# Side-chain swaps in a minibinder against a cyanovirin-N domain-containing protein

The target is a cyanovirin-N domain-containing protein from Purpureocillium.

Target sequence: MLPVTLTPTAMLGLFAAAAAQLTSQCQFVRFSPGFDPNDPISYTARCARVPGEPAEVCSELRLEHCFTNNDGSLGAAIDDNAERFTSSCPSCNVDSSGTIMFCICERLSKSYVYTSIRLGDFITVHDGLLACTTTVARQISECPVSWIGGPPRRRHFVG

Starting binder sequence: MLEKEVSTQKYKNEKGELLQINNKVKIVGEVILAIELEESEKNPDLVRIHLVTKKGKTTKRYKAKNEKEIEELIEKFEKKFEELVKEYEKE

This is the structural model for those sequences.
Amino acid sequence: MLPVTLTPTAMLGLFAAAAAQLTSQCQFVRFSPGFDPNDPISYTARCARVPGEPAEVCSELRLEHCFTNNDGSLGAAIDDNAERFTSSCPSCNVDSSGTIMFCICERLSKSYVYTSIRLGDFITVHDGLLACTTTVARQISECPVSWIGGPPRRRHFVG
Amino acid sequence: MLEKEVSTQKYKNEKGELLQINNKVKIVGEVILAIELEESEKNPDLVRIHLVTKKGKTTKRYKAKNEKEIEELIEKFEKKFEELVKEYEKE
Repeated sequence: MLPVTLTPTAMLGLFAAAAAQLTSQCQFVRFSPGFDPNDPISYTARCARVPGEPAEVCSELRLEHCFTNNDGSLGAAIDDNAERFTSSCPSCNVDSSGTIMFCICERLSKSYVYTSIRLGDFITVHDGLLACTTTVARQISECPVSWIGGPPRRRHFVG
Repeated sequence: MLEKEVSTQKYKNEKGELLQINNKVKIVGEVILAIELEESEKNPDLVRIHLVTKKGKTTKRYKAKNEKEIEELIEKFEKKFEELVKEYEKE
């Protein structure tokens, strides 16, 4: 009778796979910075239901309850009772690959800092739906057609 | 100075509108300018601007009808940013 135990290597593999779900299972679609109360801060991606298989789900994860601002440092929210980080981080956006979220966040001293968080460390995928600890994304039947990069409509803003 | 363009996205929303989103941030010391732009094919463009110093944060929101209005807003607030940077360099 063989004991049922996980080896150290197997445990490391499981944690590494979980930490990479967003980047390995998903194609980034769009980020809403929350200009409009009807379009709150959110992250949308097309994700495989099962890693490596073609069936995909498009889902939109509202981010307001996914993170906290700890004295100017972004971290994971563990429940949705905490004050929304958006109250003290008024400006957020993501890099062009949708991997890192950058925000301007208020410290306890009332000054502001530019800070960031790697989204894939906190956003997971469950049967193709995005999730964080506090929030599960809604499925979108008509996924936005995304294109990241390329020339913007404004030459000046690109710089 | 740190200057960073955080995002450039093009997508069609559920209404079929083509949208483009950009965010640009300039930082010198504790002075921060952030400009957030959502350009719309069919609606006025949305511009949200944050100007931050050690004394506080100002946020302004605009609906711009065309590219010229957006360029004028960006120039206006980049000038204000430069003035504030000079003011706080003396401290």

All structures and outcomes here are computed predictions, and none has been confirmed by experiment.

## Y to W at position 11, Q to E at position 20

Predicted binding affinity following these two swaps turns out far higher. Binder W11 rests against target R30 as the tyrosine did, though without its hydrogen bond. Binder E20 keeps the glutamine's contact with target R153 and adds a salt bridge and a hydrogen bond to its backbone. An acid suits this positively charged neighbour, but the swaps arrive together and share the credit. The candidate becomes the running best.

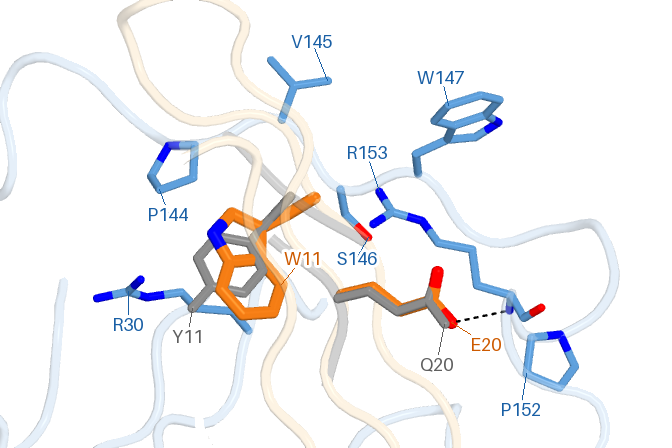
The swaps to binder W11 and E20, with old side chains gray, new ones orange and target residues, including R30, W147 and R153, blue. The close-ups each come from a single predicted structure, whose polar contacts are dashed; a bond that most other predictions lack is treated as absent in the text.

## E to A at position 14, N to R at position 22

Per the model, this pair probably impairs recognition of the target. Binder A14 removes a like-charge pairing with target E142, and binder R22 reaches beyond target F157 to P152 and R155. Both look helpful locally, but binder V6 and T8 lose contacts and binder N23 loses its hydrogen bond to target N93, which may outweigh the gains. Neither swap is kept.

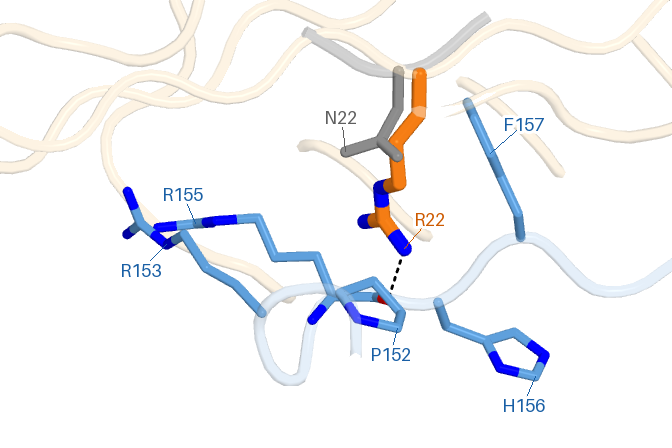
N to R at binder position 22, beside target P152, R155 and F157.

## N to K at position 22, N to S at position 23

This candidate may well bind the target far less tightly than the running best, according to the prediction. Binder K22 stays against target F157 and adds a hydrogen bond to the R154 backbone. The shorter binder S23, however, hardly reaches target N93, with which the asparagine formed a hydrogen bond. Binder T8 also loses its backbone hydrogen bond to target S96, suggesting a disturbance that spreads to the first strand. Both asparagines stay.

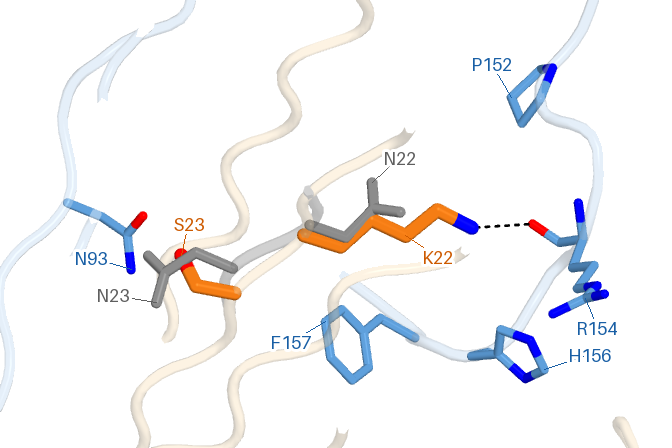
The swaps to binder K22 and S23, with target N93, R154 and F157.

## A to S at position 34

In the model, this swap renders the binder about as sticky toward the target as before. Binder A34 only grazes target S91 and I104, whereas serine forms a hydrogen bond to S91. That bond may merely repay the cost of taking a hydroxyl out of water. The running best keeps alanine.

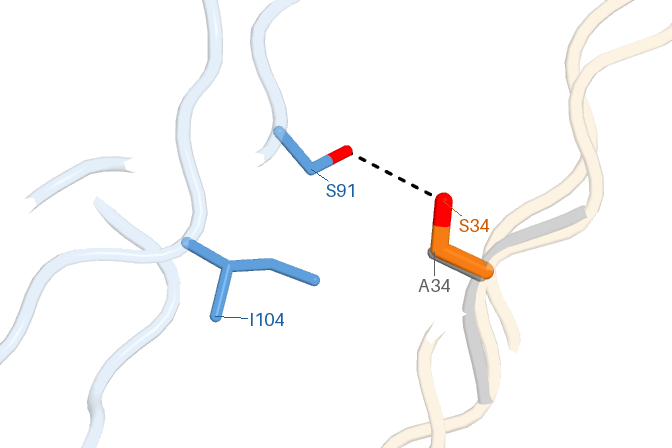
A to S at binder position 34, near target S91 and I104.

## N to K at position 22, K to L at position 24

Under these swaps, interaction with the target is predicted to be disfavoured. Binder K22 again bonds to the backbone of target R154, and now lies against H156 instead of F157. Binder L24 still touches target F157, but its hydrocarbon side chain cannot replace the lysine's hydrogen bond to the H156 backbone. The bond between binder T8 and target S96 also goes. Both swaps are dropped; long basic residues at position 22 keep accompanying setbacks, though always with a second swap.

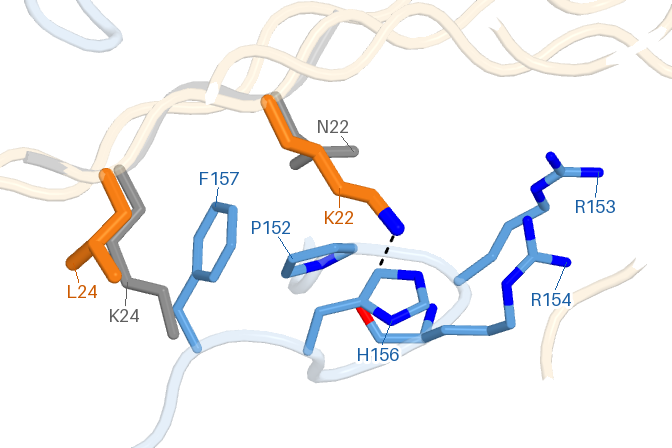
The swaps to binder K22 and L24, with target R154, H156 and F157.

## Q to F at position 9, W to Y at position 11

Computed affinity following this pair turns out far lower. In the running best, binder Q9 lies against target F31 and hydrogen-bonds to its backbone, while binder W11 covers target R30. The candidate cannot be placed reliably on the target, so its contacts are unknown. A phenylalanine side chain cannot make the glutamine's bond, which is one possible cause. Neither swap is carried forward.

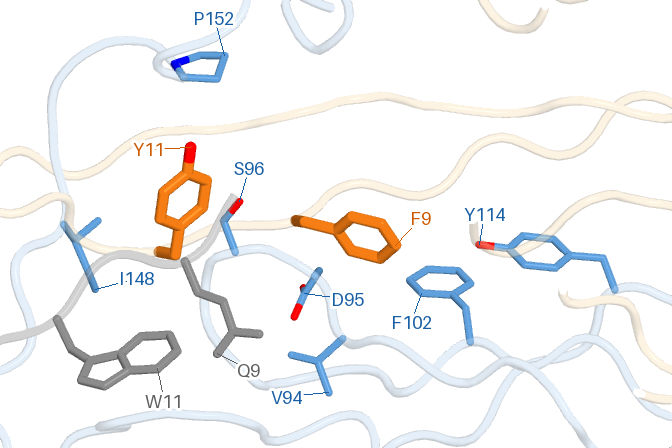
The swaps to binder F9 and Y11, laid onto the earlier design's pose, with target V94, S96, F102 and P152.

## L to Y at position 37

Per the model, tyrosine here probably impairs recognition of the target severely. Binder L37 sits against target F157, while Y37 only skims F35 and F157. The binder's first strand also changes partners, with V6 leaving target G159 for N93 and V94. The larger, more polar ring seems to fit poorly enough to shift the interface. Leucine stays.

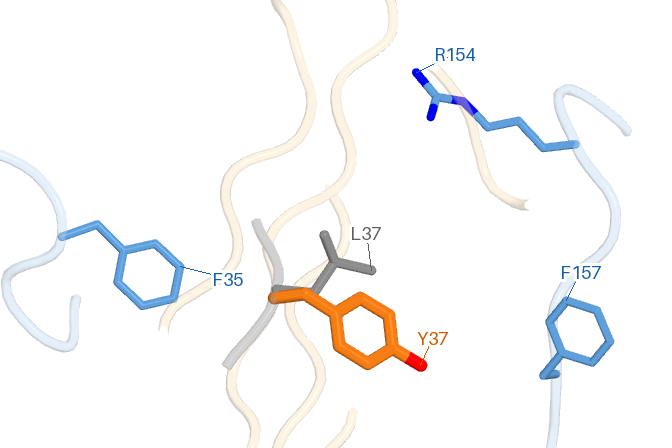
L to Y at binder position 37, among target F35, R154 and F157.

## K to L at position 57

Taken alone, this swap may well give tighter predicted binding than the running best. Both side chains at binder position 57 lie against target P90 and Y112. With the partners unchanged, the likely gain is chemical: leucine covers these rings without bringing a charge to a largely nonpolar patch. L57 joins W11 and E20 in the running best.

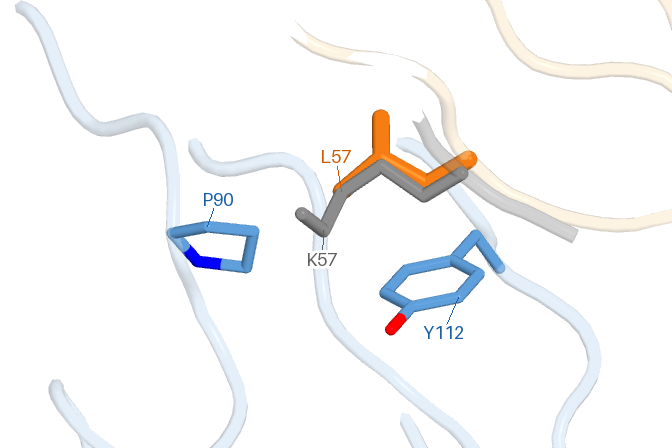
K to L at binder position 57, beside target P90 and Y112.

## E to K at position 20, E to Q at position 36

As modelled, these swaps render the binder less sticky toward the target. Binder K20 loses the glutamate's hold on target R153, as might be expected of two positive charges. Binder Q36 remains against target F35 but trades hydrogen bonds with S91 and N93 for one to the C92 backbone. Either change could be responsible, and both glutamates stay.

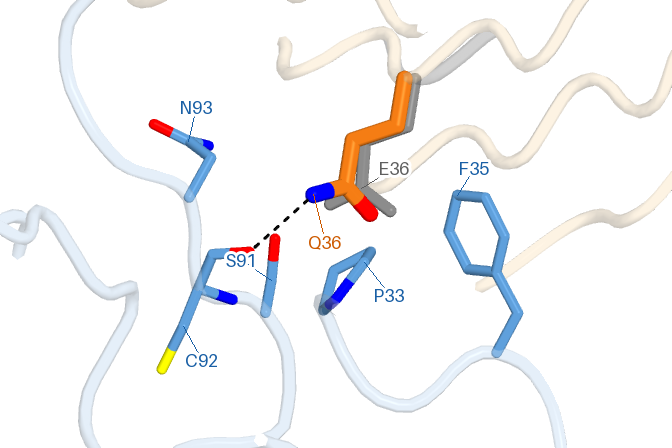
E to Q at binder position 36, with target F35, S91, C92 and N93.

## K to I at position 24, E to Y at position 39

Under this pair, interaction with the target is expected to be essentially unaffected. Binder I24 keeps contact with target F157 but lets go of H156. Binder Y39 gives up salt bridges to target R153 and R154, yet lies against both and hydrogen-bonds to R154. A new salt bridge from binder D45 to target R154 may help balance the losses. The running best is unchanged.

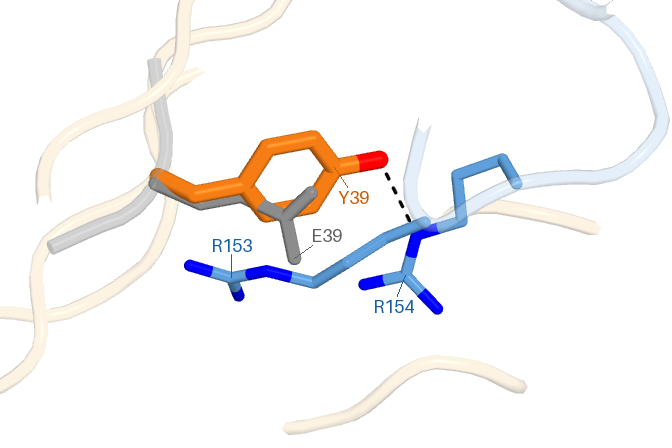
E to Y at binder position 39, next to target R153 and R154.

## E to Y at position 39, H to F at position 50

Predicted affinity following these swaps turns out higher. Binder Y39 rests on target R153, and binder D45 again pairs with target R154 as the glutamate's salt bridges disappear. Binder F50 keeps the histidine's contacts with target P90 and S91 and also reaches I104. Better nonpolar coverage is a plausible explanation, although F50 is not tested alone. Both swaps enter the running best.

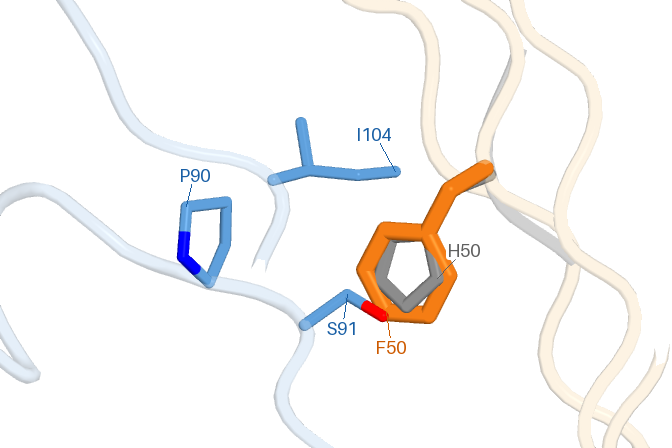
H to F at binder position 50, with target P90, S91 and I104.

## E to N at position 20

Per the model, asparagine here probably impairs recognition of the target greatly. Binder E20 lies along target R153 and bonds to its backbone, whereas N20 finds no lasting partner. Binder V6 also slips off target F157 and G159. This single swap isolates position 20 and suggests that glutamate's reach, its charge or both hold the target's loop in place. E20 stays.

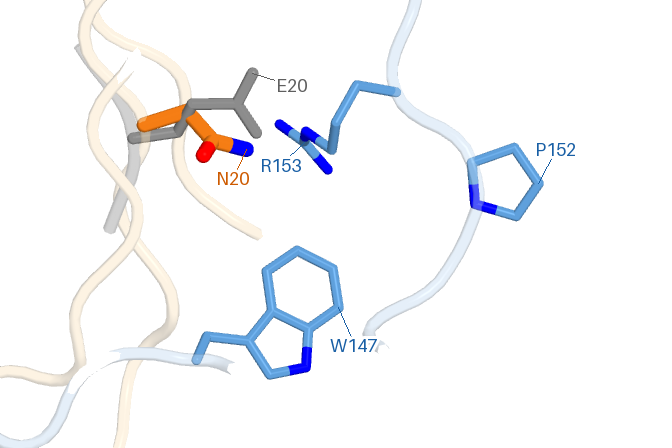
E to N at binder position 20, near target W147, P152 and R153.

## E to Q at position 20, D to Y at position 45

Taken together, these swaps may well leave predicted binding far weaker than in the running best. Binder Q20 loses its grip on target R153, and binder Y45 gives up the salt bridge to target R154 without finding another stable contact. Glutamine matches glutamate in length, which points toward charge, but two acids are removed at once. The candidate is set aside.

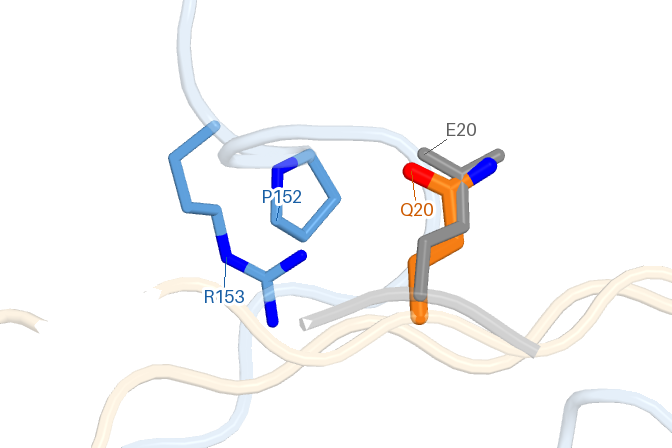
E to Q at binder position 20, beside target P152 and R153.

## W to Y at position 11, E to I at position 20

In the prediction, this pair renders the binder much less sticky toward the target. Binder Y11 keeps contact with target R30 and adds S146. Binder I20, with neither charge nor a polar tip, only brushes target R153, and binder E67 loses its salt bridge to target R154. Losing E20 may be explanation enough, leaving tryptophan's own contribution unsettled. W11 and E20 remain.

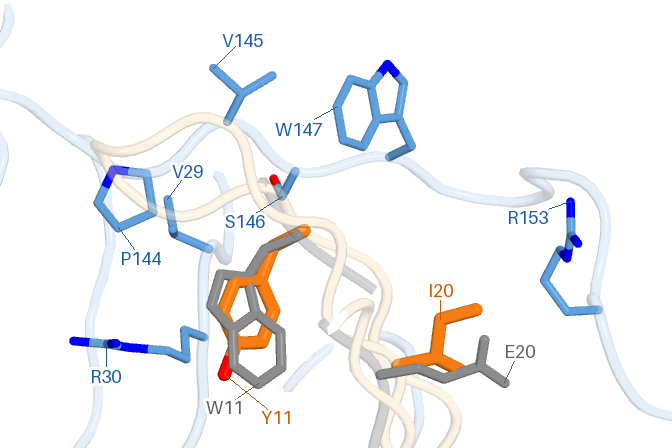
The swaps to binder Y11 and I20, with target R30, S146 and R153.

## V to T at position 6, E to D at position 67

Under these swaps, modelled interaction with the target is about the same. Binder T6 keeps valine's contacts with target F157 and G159 and adds a hydrogen bond to the G159 backbone. Binder D67 retains the salt bridges to target R153 and R154. Preserving shape at one position and charge at the other probably explains the tolerance. Neither swap is adopted.

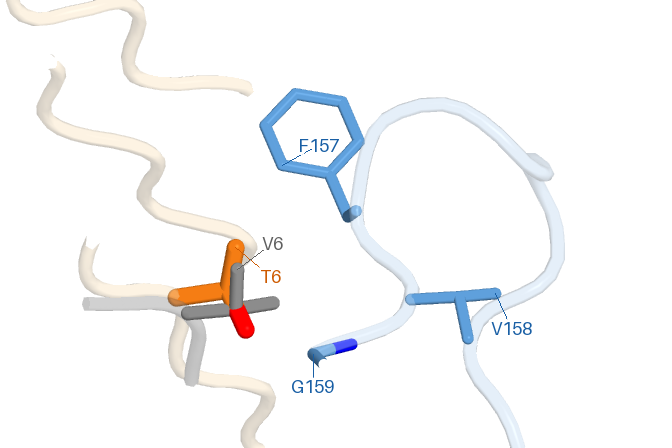
V to T at binder position 6, with target F157, V158 and G159.

## L to V at position 57, I to L at position 74

Computed affinity following this pair turns out far lower. The shorter binder V57 still touches target Y112 but no longer P90. Binder L74, branched differently from isoleucine, keeps target H156 and loses F157. Both remain hydrophobic, so reach and shape appear to matter at one or both sites. The running best stands.

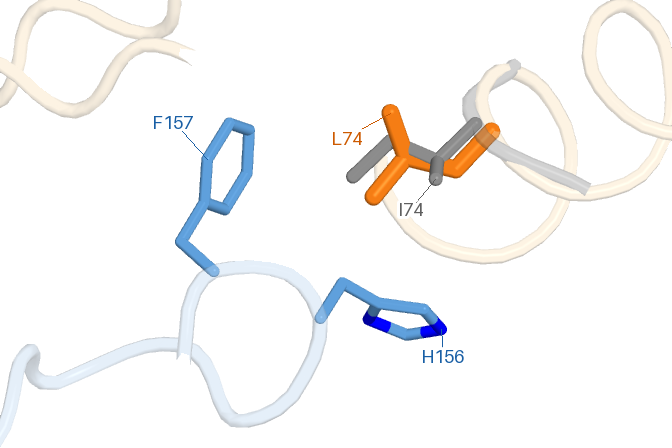
I to L at binder position 74, beside target H156 and F157.

## The final design and what the target wants

The overall best design carries Y to W at position 11, Q to E at position 20, E to Y at position 39, H to F at position 50 and K to L at position 57. It is predicted to bind far better than the start, with a confidently modelled interface.

Final binder sequence: MLEKEVSTQKWKNEKGELLEINNKVKIVGEVILAIELEYSEKNPDLVRIFLVTKKGLTTKRYKAKNEKEIEELIEKFEKKFEELVKEYEKE

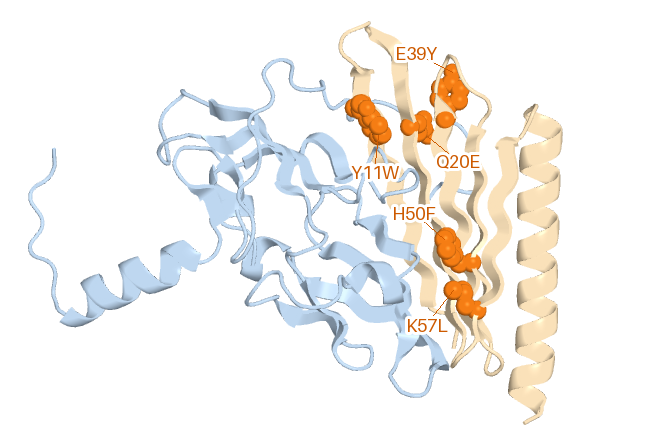
The whole final complex, with the target pale blue, the binder pale orange and side chains that differ from the start as orange spheres.

The predictions favour acids facing target R153 and R154. Glutamate at binder position 20 has the clearest support, since every candidate that replaces it fares worse. Binder D45 and E67 supply salt bridges there, with aspartate tolerated at 67 and tyrosine accommodated at 39.

They also favour well-fitted nonpolar side chains: binder F50 and L57 over target P90, I104 and Y112, and binder L37 and I74 against target F157. Binder W11 covers target R30, while binder Q9, N23 and E36 provide hydrogen bonds. Of these residues, only L37 and L57 are supported by single swaps. Backbone bonds from binder K10 and K12 to target W147 and V145 are present in both the starting and final designs.

The predictions argue against neutral or positive residues at binder position 20 and tyrosine at 37, and, less certainly, against long basic residues at 22 or a shorter side chain at 57. An added hydrogen bond, as at position 34, need not help, and new local contacts often bring no net benefit when the binder's first strand loses its own.